Our starting design is a nanobody of 113 residues, modelled against the bacterial nitrogen regulatory protein P-II.

Target: MKLIIAVVQNEDADAVIDALLETDFRATRLASTGGFLRRGNTTIMIGVQDHQVDQVLDVIRHEARARAQQGEGTEVQTSAATVFVLNLEDYHRL

Starting design: EVQLVESGGGVVQPGGSLRLSCVASRILVEDSPIAWYRQTPGNQRDWLATIVRSGRTYYADSVKGRFTVSRDNAKNTVYLQMNSLRPEDTALYYCRDERTAYWGQGTLVTVSS

Here is the predicted structure of the unmutated complex.
């Protein structure tokens, strides 16, 4: 059992979530109450079985895009997505 | 009950090609994401490719450019075209209906000279 946490640009979030739903993955947007994550990104959480991890990564790869960001007089390229894959020890539905 | 029946496996030389078929019953293949997996003894099943309801396709890096998933709605069948086969592609190949979580029985592919 794996938990995937994907950080994608806001512009891509709907496309990524729609593609995940089309492949029958459950995806949840996460809200932040602090400034810990950079503004302009959306964090998506997906619970999957071990054999599904690579499928989810490919879906995200297809839908997320790298974009230039404004910097101090120069453009700075950002990654299309940052994805964390965590082992789940257990989960419960109450 | 959903049924998925794989066929088209066999023995082929390295560099060869095979086309696997996954024939569905009690679902329409255009209504579900259908995926191909493979398994060697003692290992987890590895995801290979998926075709979703819209017809969009996704591939594992290990098979991208060599394998193509496709669908024939009139025959209620999903195909896996496998080209440039290598000995490490030897495995039992399964299709799966991702919506209902039903697996087929598998079809054996052996790549050997």
């Amino acid at each position: 059992m794996k938990l995937i946490i994907a950080v994608v640009q806001n512009e891509d979030a709907d496309a990524v979530i729609d593609a995940l739903l089309e492949t029958d993955f459950r995806a949840t947007r996460l809200a932040s109450t602090g400034g810990f994550l950079r503004r302009g990104n959306t964090t998506i959480m997906i619970g999957v079985q071990d054999h599904q991890v690579d499928q989810v990564l490919d879906v995200i790869r297809h839908e997320a895009r790298a974009r230039a960001q404004q910097g101090e007089g120069t453009e700075v390229q950002t990654s299309a997505a940052t994805v964390f894959v965590l082992n789940l020890e257990d989960y419960h539905r109450l | 009950e959903v049924q998925l029946v794989e066929s088209g496996g066999g023995v082929v030389q390295p560099g060869g090609s095979l086309r696997l078929s996954c024939v569905a019953s009690r679902i329409l293949v255009e209504d579900s994401p259908i995926a191909w997996y493979r398994q060697t003894p003692g290992n987890q099943r590895d995801w290979l490719a998926t075709i979703v309801r819209s017809g969009r396709t996704y591939y594992a890096d290990s098979v991208k450019g060599r394998f193509t998933v496709s669908r024939d709605n009139a025959k209620n069948t999903v195909y896996l075209q496998m080209n440039s086969l290598r000995p490490e592609d030897t495995a039992l190949y399964y299709c799966r209906d991702e919506r209902t979580a039903y697996w087929g029985q598998g079809t054996l592919v052996t790549v050997s000279s």

Every structure and binding effect here comes from a model, and none should be taken as an experimental result. Numbering runs sequentially along each chain and follows no antibody scheme.

The nanobody sits across a largely helical surface. Its CDR2 reaches target E22, T23 and D24, while framework residues Y37 and W47 rest against target H51, D54, Q55 and D58. Binder T50 and E98 both hydrogen-bond to target Q55. Each variant is built on the best design so far, the incumbent, and compared with it.

## S54Y

With S54Y introduced, predicted affinity falls. Binder S54, in CDR2, hydrogen-bonds to target E22 through both backbone and side chain. A bulky tyrosine may not fit that close arrangement, but the variant has no reliable pose to confirm this.

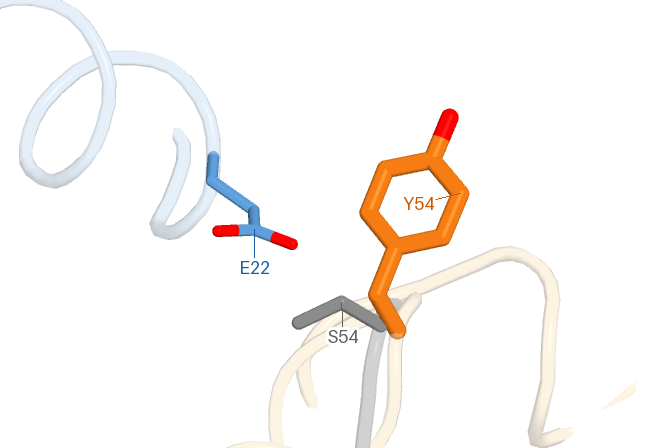
S54Y is overlaid on the earlier design's pose near target E22, with the old side chain gray, the new one orange and the target blue. In every panel, a dashed line is a polar contact in that particular model; a bond that most other predictions lack is treated as absent in the text.

## L28I, V52L and T57I

The L28I, V52L, T57I variant shows poorer predicted binding. Binder V52 lies against target E22 and T23, whereas T57 only grazes target H62 and L28 has no stable contact. Leucine might crowd position 52, though the model cannot place this variant reliably and no substitution is isolated.

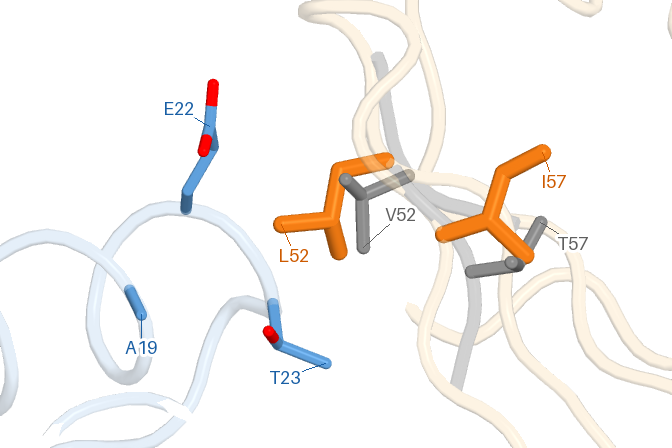
V52L and T57I appear with target A19, E22 and T23.

## P33D, Y58R and E98Q

For P33D, Y58R and E98Q together, modelled binding deteriorates. In the incumbent, binder P33 rests on target T23, binder Y58 covers target T23, D58, V59 and H62, and binder E98 bonds to target Q55. Aspartate near acidic target E22 and D24 could be repelled, but the new pose is too uncertain to tell.

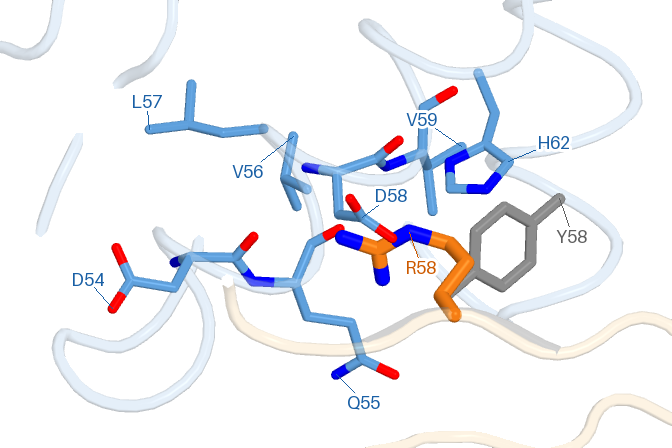
Y58R is overlaid on the earlier design's pose beside target residues including Q55, D58, V59 and H62.

## Y58L and Y59W

Against the incumbent, the Y58L, Y59W variant ranks lower for predicted binding. Leucine shrinks the side chain lying over target V59 and H62, and tryptophan enlarges its neighbour, whose backbone bonds to target D58. With no dependable pose, we cannot separate their effects.

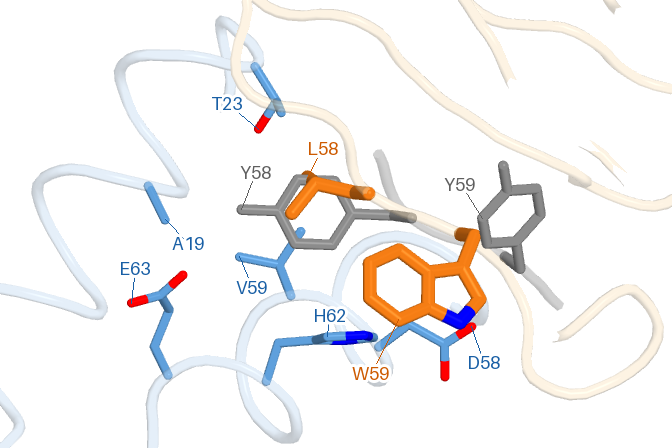
Y58L and Y59W are shown with target residues including T23, D58, V59 and H62.

## Y58S

Introducing Y58S decreases predicted affinity, again without a trustworthy pose. Serine cannot cover the target surface that the ring does, so in this setting the packing at binder position 58 probably helps. The starting design remains the incumbent.

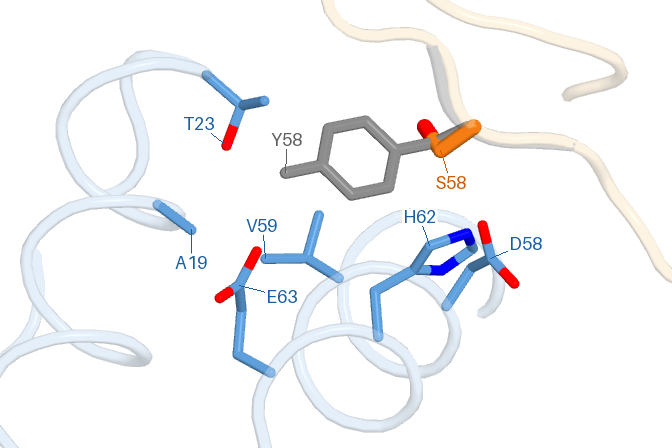
Y58S is overlaid on the earlier design's pose near target T23, D58, V59 and H62.

## P33N and Y59K

With P33N and Y59K introduced, predicted affinity rises. Where proline simply leaned on target T23, the asparagine in CDR1 hydrogen-bonds to target D24 and the backbone of E22. Binder K59 only brushes target D58, and the bonds from binder S54's backbone to target E22 and from binder E98 to target Q55 disappear. A neutral amide suits this acidic edge and is the likelier contributor, although it is not tested alone. Both substitutions carry forward.

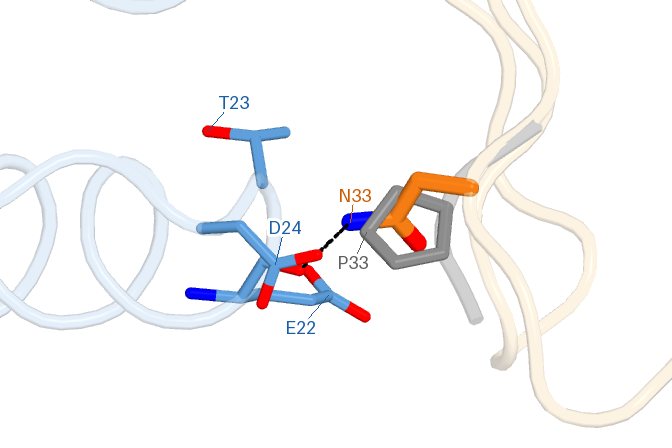
P33N is shown beside target E22, T23 and D24.

## E98N

The E98N variant shows better predicted binding. In the incumbent, this CDR3 glutamate makes only glancing contact with target Q52 and Q55. The shorter, uncharged asparagine hydrogen-bonds to target Q55 and the backbone of T23, bridging both parts of the site. Target Q55 also gains binder Y37 as a hydrogen-bond partner in place of W47. An amide can both donate and accept, which probably explains the fit. We keep E98N.

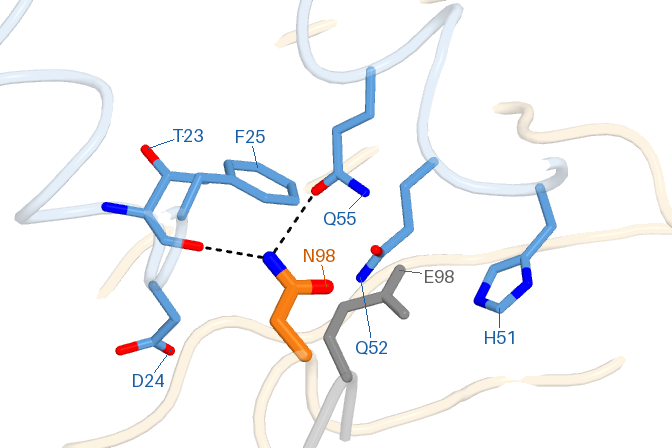
E98N appears among target T23, D24, F25, H51, Q52 and Q55.

## A35S and T50S

For A35S with T50S, modelled binding deteriorates sharply. Binder position 35 just skims target Q55 before and after. At binder position 50, serine keeps the hydrogen bond to Q55 but loses threonine's packing, and binder Y37 and N98 lose their bonds to Q55. Threonine's methyl may help hold that glutamine in place, though A35S could share the responsibility.

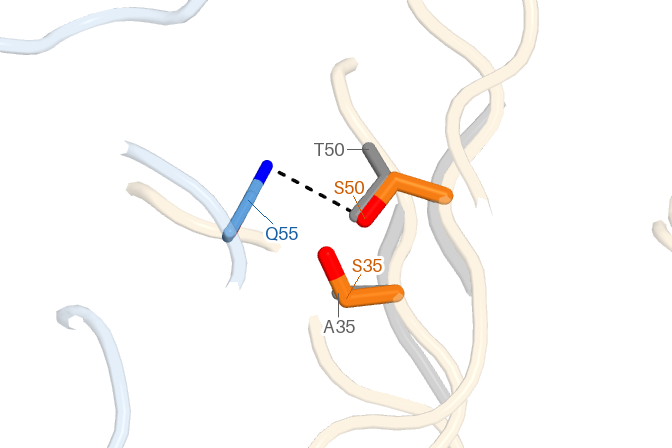
T50S and A35S are shown with target Q55.

## T50I, V52E and R56K

Compared with the incumbent, the T50I, V52E, R56K variant ranks far lower for predicted binding. Binder I50 has no hydroxyl for target Q55 and hardly reaches it. Binder E52 hydrogen-bonds to target T23 but brings negative charge near target E22, while binder K56 preserves the salt bridge to target E63. Other contacts reshuffle, with binder R53 gaining a salt bridge to target E22 and binder R99 losing one to target D24. The missing hydroxyl and the added acid are both plausible causes.

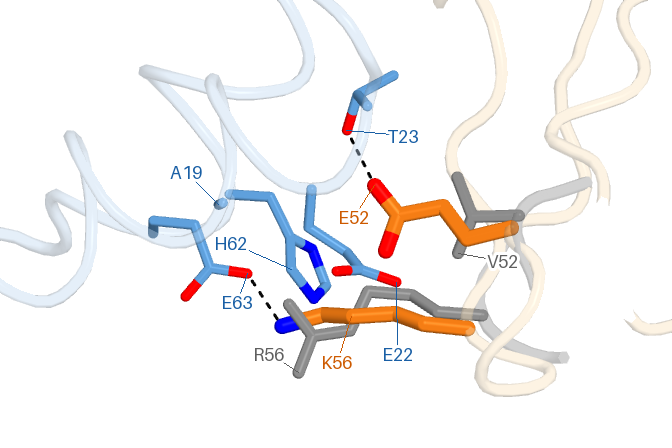
V52E and R56K appear with target A19, E22, T23, H62 and E63.

## V52K, Y58L and R96T

Introducing V52K, Y58L and R96T increases predicted affinity. Binder K52 trades valine's packing on target T23 for a salt bridge to target E22, and the backbone of binder N98 gains a bond to target Q52. There are losses too: binder L58 only grazes the helix that tyrosine covered, binder T96 gives up arginine's bond to target H51, and binder R56 leaves target E63.

Charge pairing at position 52 is an attractive explanation, but it is not isolated. We do learn that the tyrosine at binder position 58 is dispensable in this combination. All three substitutions join the incumbent.

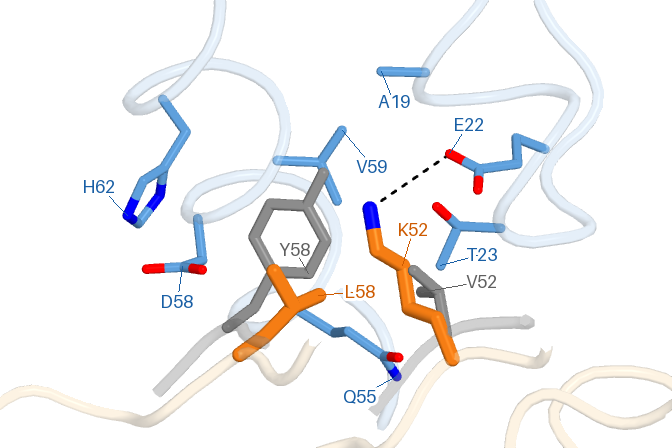
Y58L and V52K are shown with target residues including E22, T23, D58, V59 and H62.

## T50L and N98L

With T50L and N98L introduced, predicted affinity falls steeply, and the model finds no convincing pose. Binder T50 and N98 both hydrogen-bond to target Q55 in the incumbent. Leucine side chains cannot, which probably leaves this polar centre poorly satisfied.

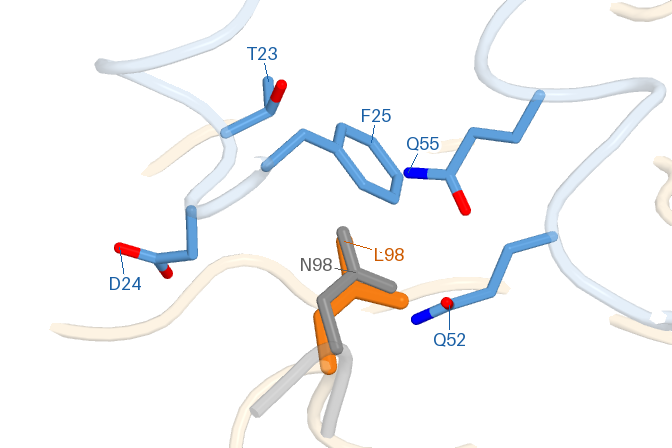
N98L appears with target T23, D24, F25, Q52 and Q55.

## K52A, R53T and R99L

The K52A, R53T, R99L variant shows poorer predicted binding. Binder A52 loses the salt bridge to target E22, and binder T53 loses arginine's hold on target D24 and the E22 backbone. Binder L99 still rests on D24. Binder S54 and R56 pick up E22, but apparently cannot make up for the positive charge removed beside this acidic patch.

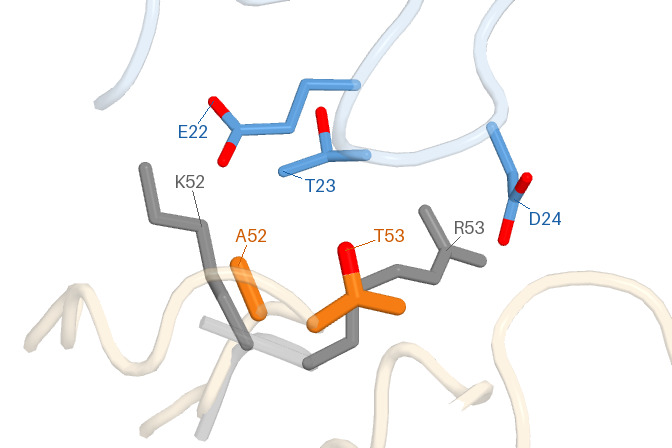
K52A and R53T are shown beside target E22, T23 and D24.

## T50R

For T50R alone, modelled binding deteriorates sharply. Threonine both hydrogen-bonds to target Q55 and nestles against it. Arginine can donate hydrogen bonds too, but is probably too large here, although there is no reliable pose to inspect.

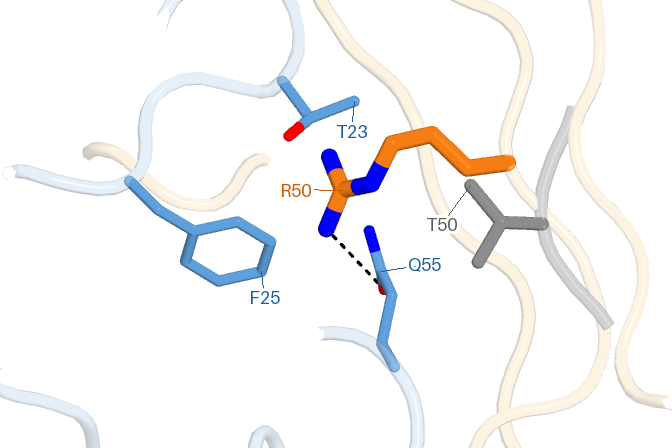
T50R appears with target T23, F25 and Q55.

## N98L and R99H

Against the incumbent, the N98L, R99H variant ranks far lower for predicted binding, and its placement is uncertain. Leucine removes the amide linking target T23 and Q55, while histidine replaces the arginine lying on target D24. N98L is common to this and an earlier steep drop, which casts suspicion on it without isolating it.

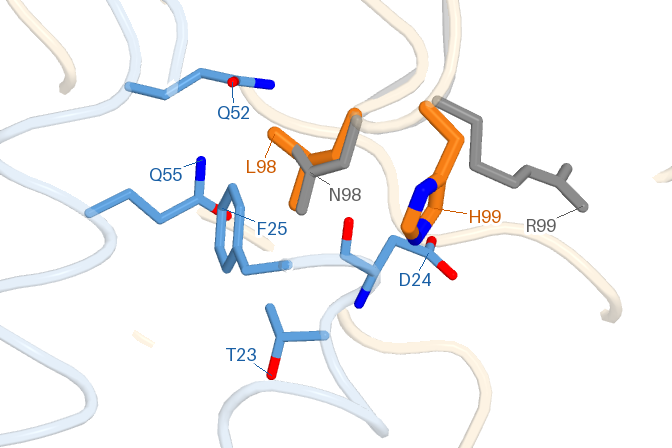
N98L and R99H are overlaid on the earlier design's pose near target T23, D24, F25, Q52 and Q55.

## R53H, S54K and N98H

Introducing R53H, S54K and N98H greatly decreases predicted affinity. Binder H53 loses the salt bridge to target D24, and binder K54 lies against target E22 without forming one. Binder H98 settles on target F25, abandoning the bonds to target T23, Q52 and Q55. Binder Y37 also lets go of Q55, and binder D61 of target R61. Histidine seems a poor stand-in at either position, though the effects are entangled.

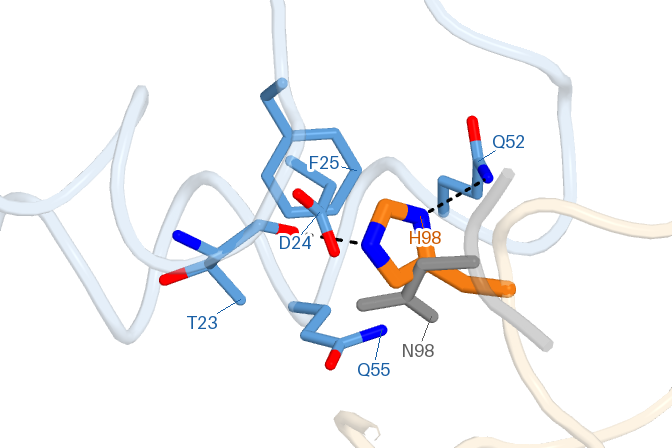
N98H is shown with target T23, D24, F25, Q52 and Q55.

## N33G, R53T and R99K

With N33G, R53T and R99K introduced, predicted affinity falls a long way. Binder G33 keeps only a backbone bond to target D24, and binder T53 scarcely reaches target E22. Binder K99 rests on D24 as arginine did. Despite a new bond from binder S32 to D24, losing both the amide and the arginine at 53 probably loosens this edge.

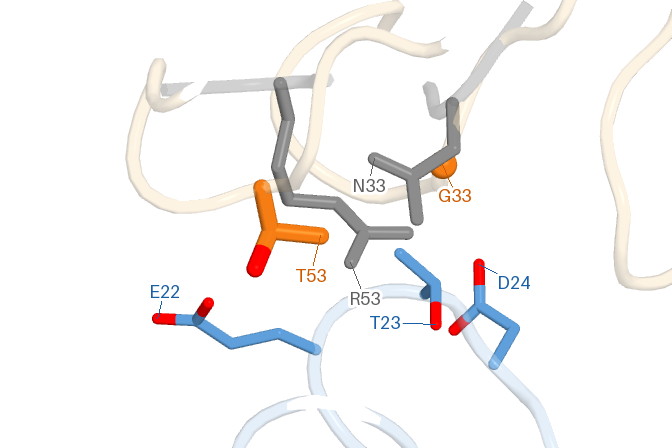
N33G and R53T appear with target E22, T23 and D24.

## What this target wants

The best design overall carries P33N, V52K, Y58L, Y59K, R96T and E98N. Its predicted binding is far better than the start's, with moderate confidence in the modelled interface.

Final design: EVQLVESGGGVVQPGGSLRLSCVASRILVEDSNIAWYRQTPGNQRDWLATIKRSGRTLKADSVKGRFTVSRDNAKNTVYLQMNSLRPEDTALYYCTDNRTAYWGQGTLVTVSS

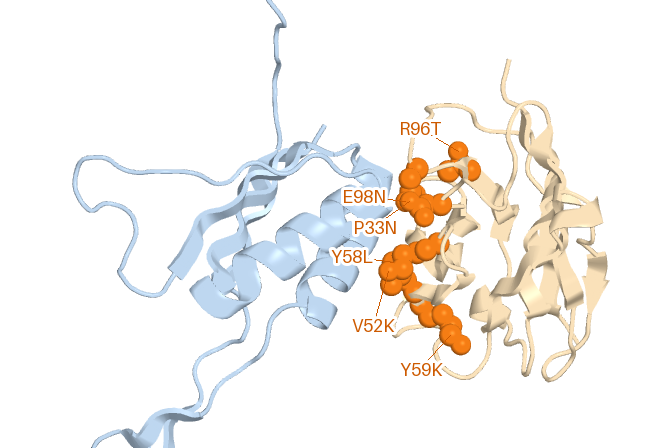
The whole final complex shows the target in pale blue, the binder in pale orange and the substituted side chains as orange spheres.

The predictions favor compact polar side chains around target Q55: threonine at binder position 50 and asparagine at 98, supported by Y37. At target E22 and D24, they favor asparagine at binder position 33 and positive charge at 52 and 53. Binder W47, Y37 and W103 supply aromatic packing against the target helix running from H51 to D58, and binder D61 pairs with target R61.

They disfavor replacing binder T50 or N98, especially with bulky or nonpolar residues, stripping positive charge from 52 and 53, and probably adding acids beside target E22 and D24. Only S54Y, Y58S, E98N and T50R are tested singly, so the rest of this advice is inferred from combinations.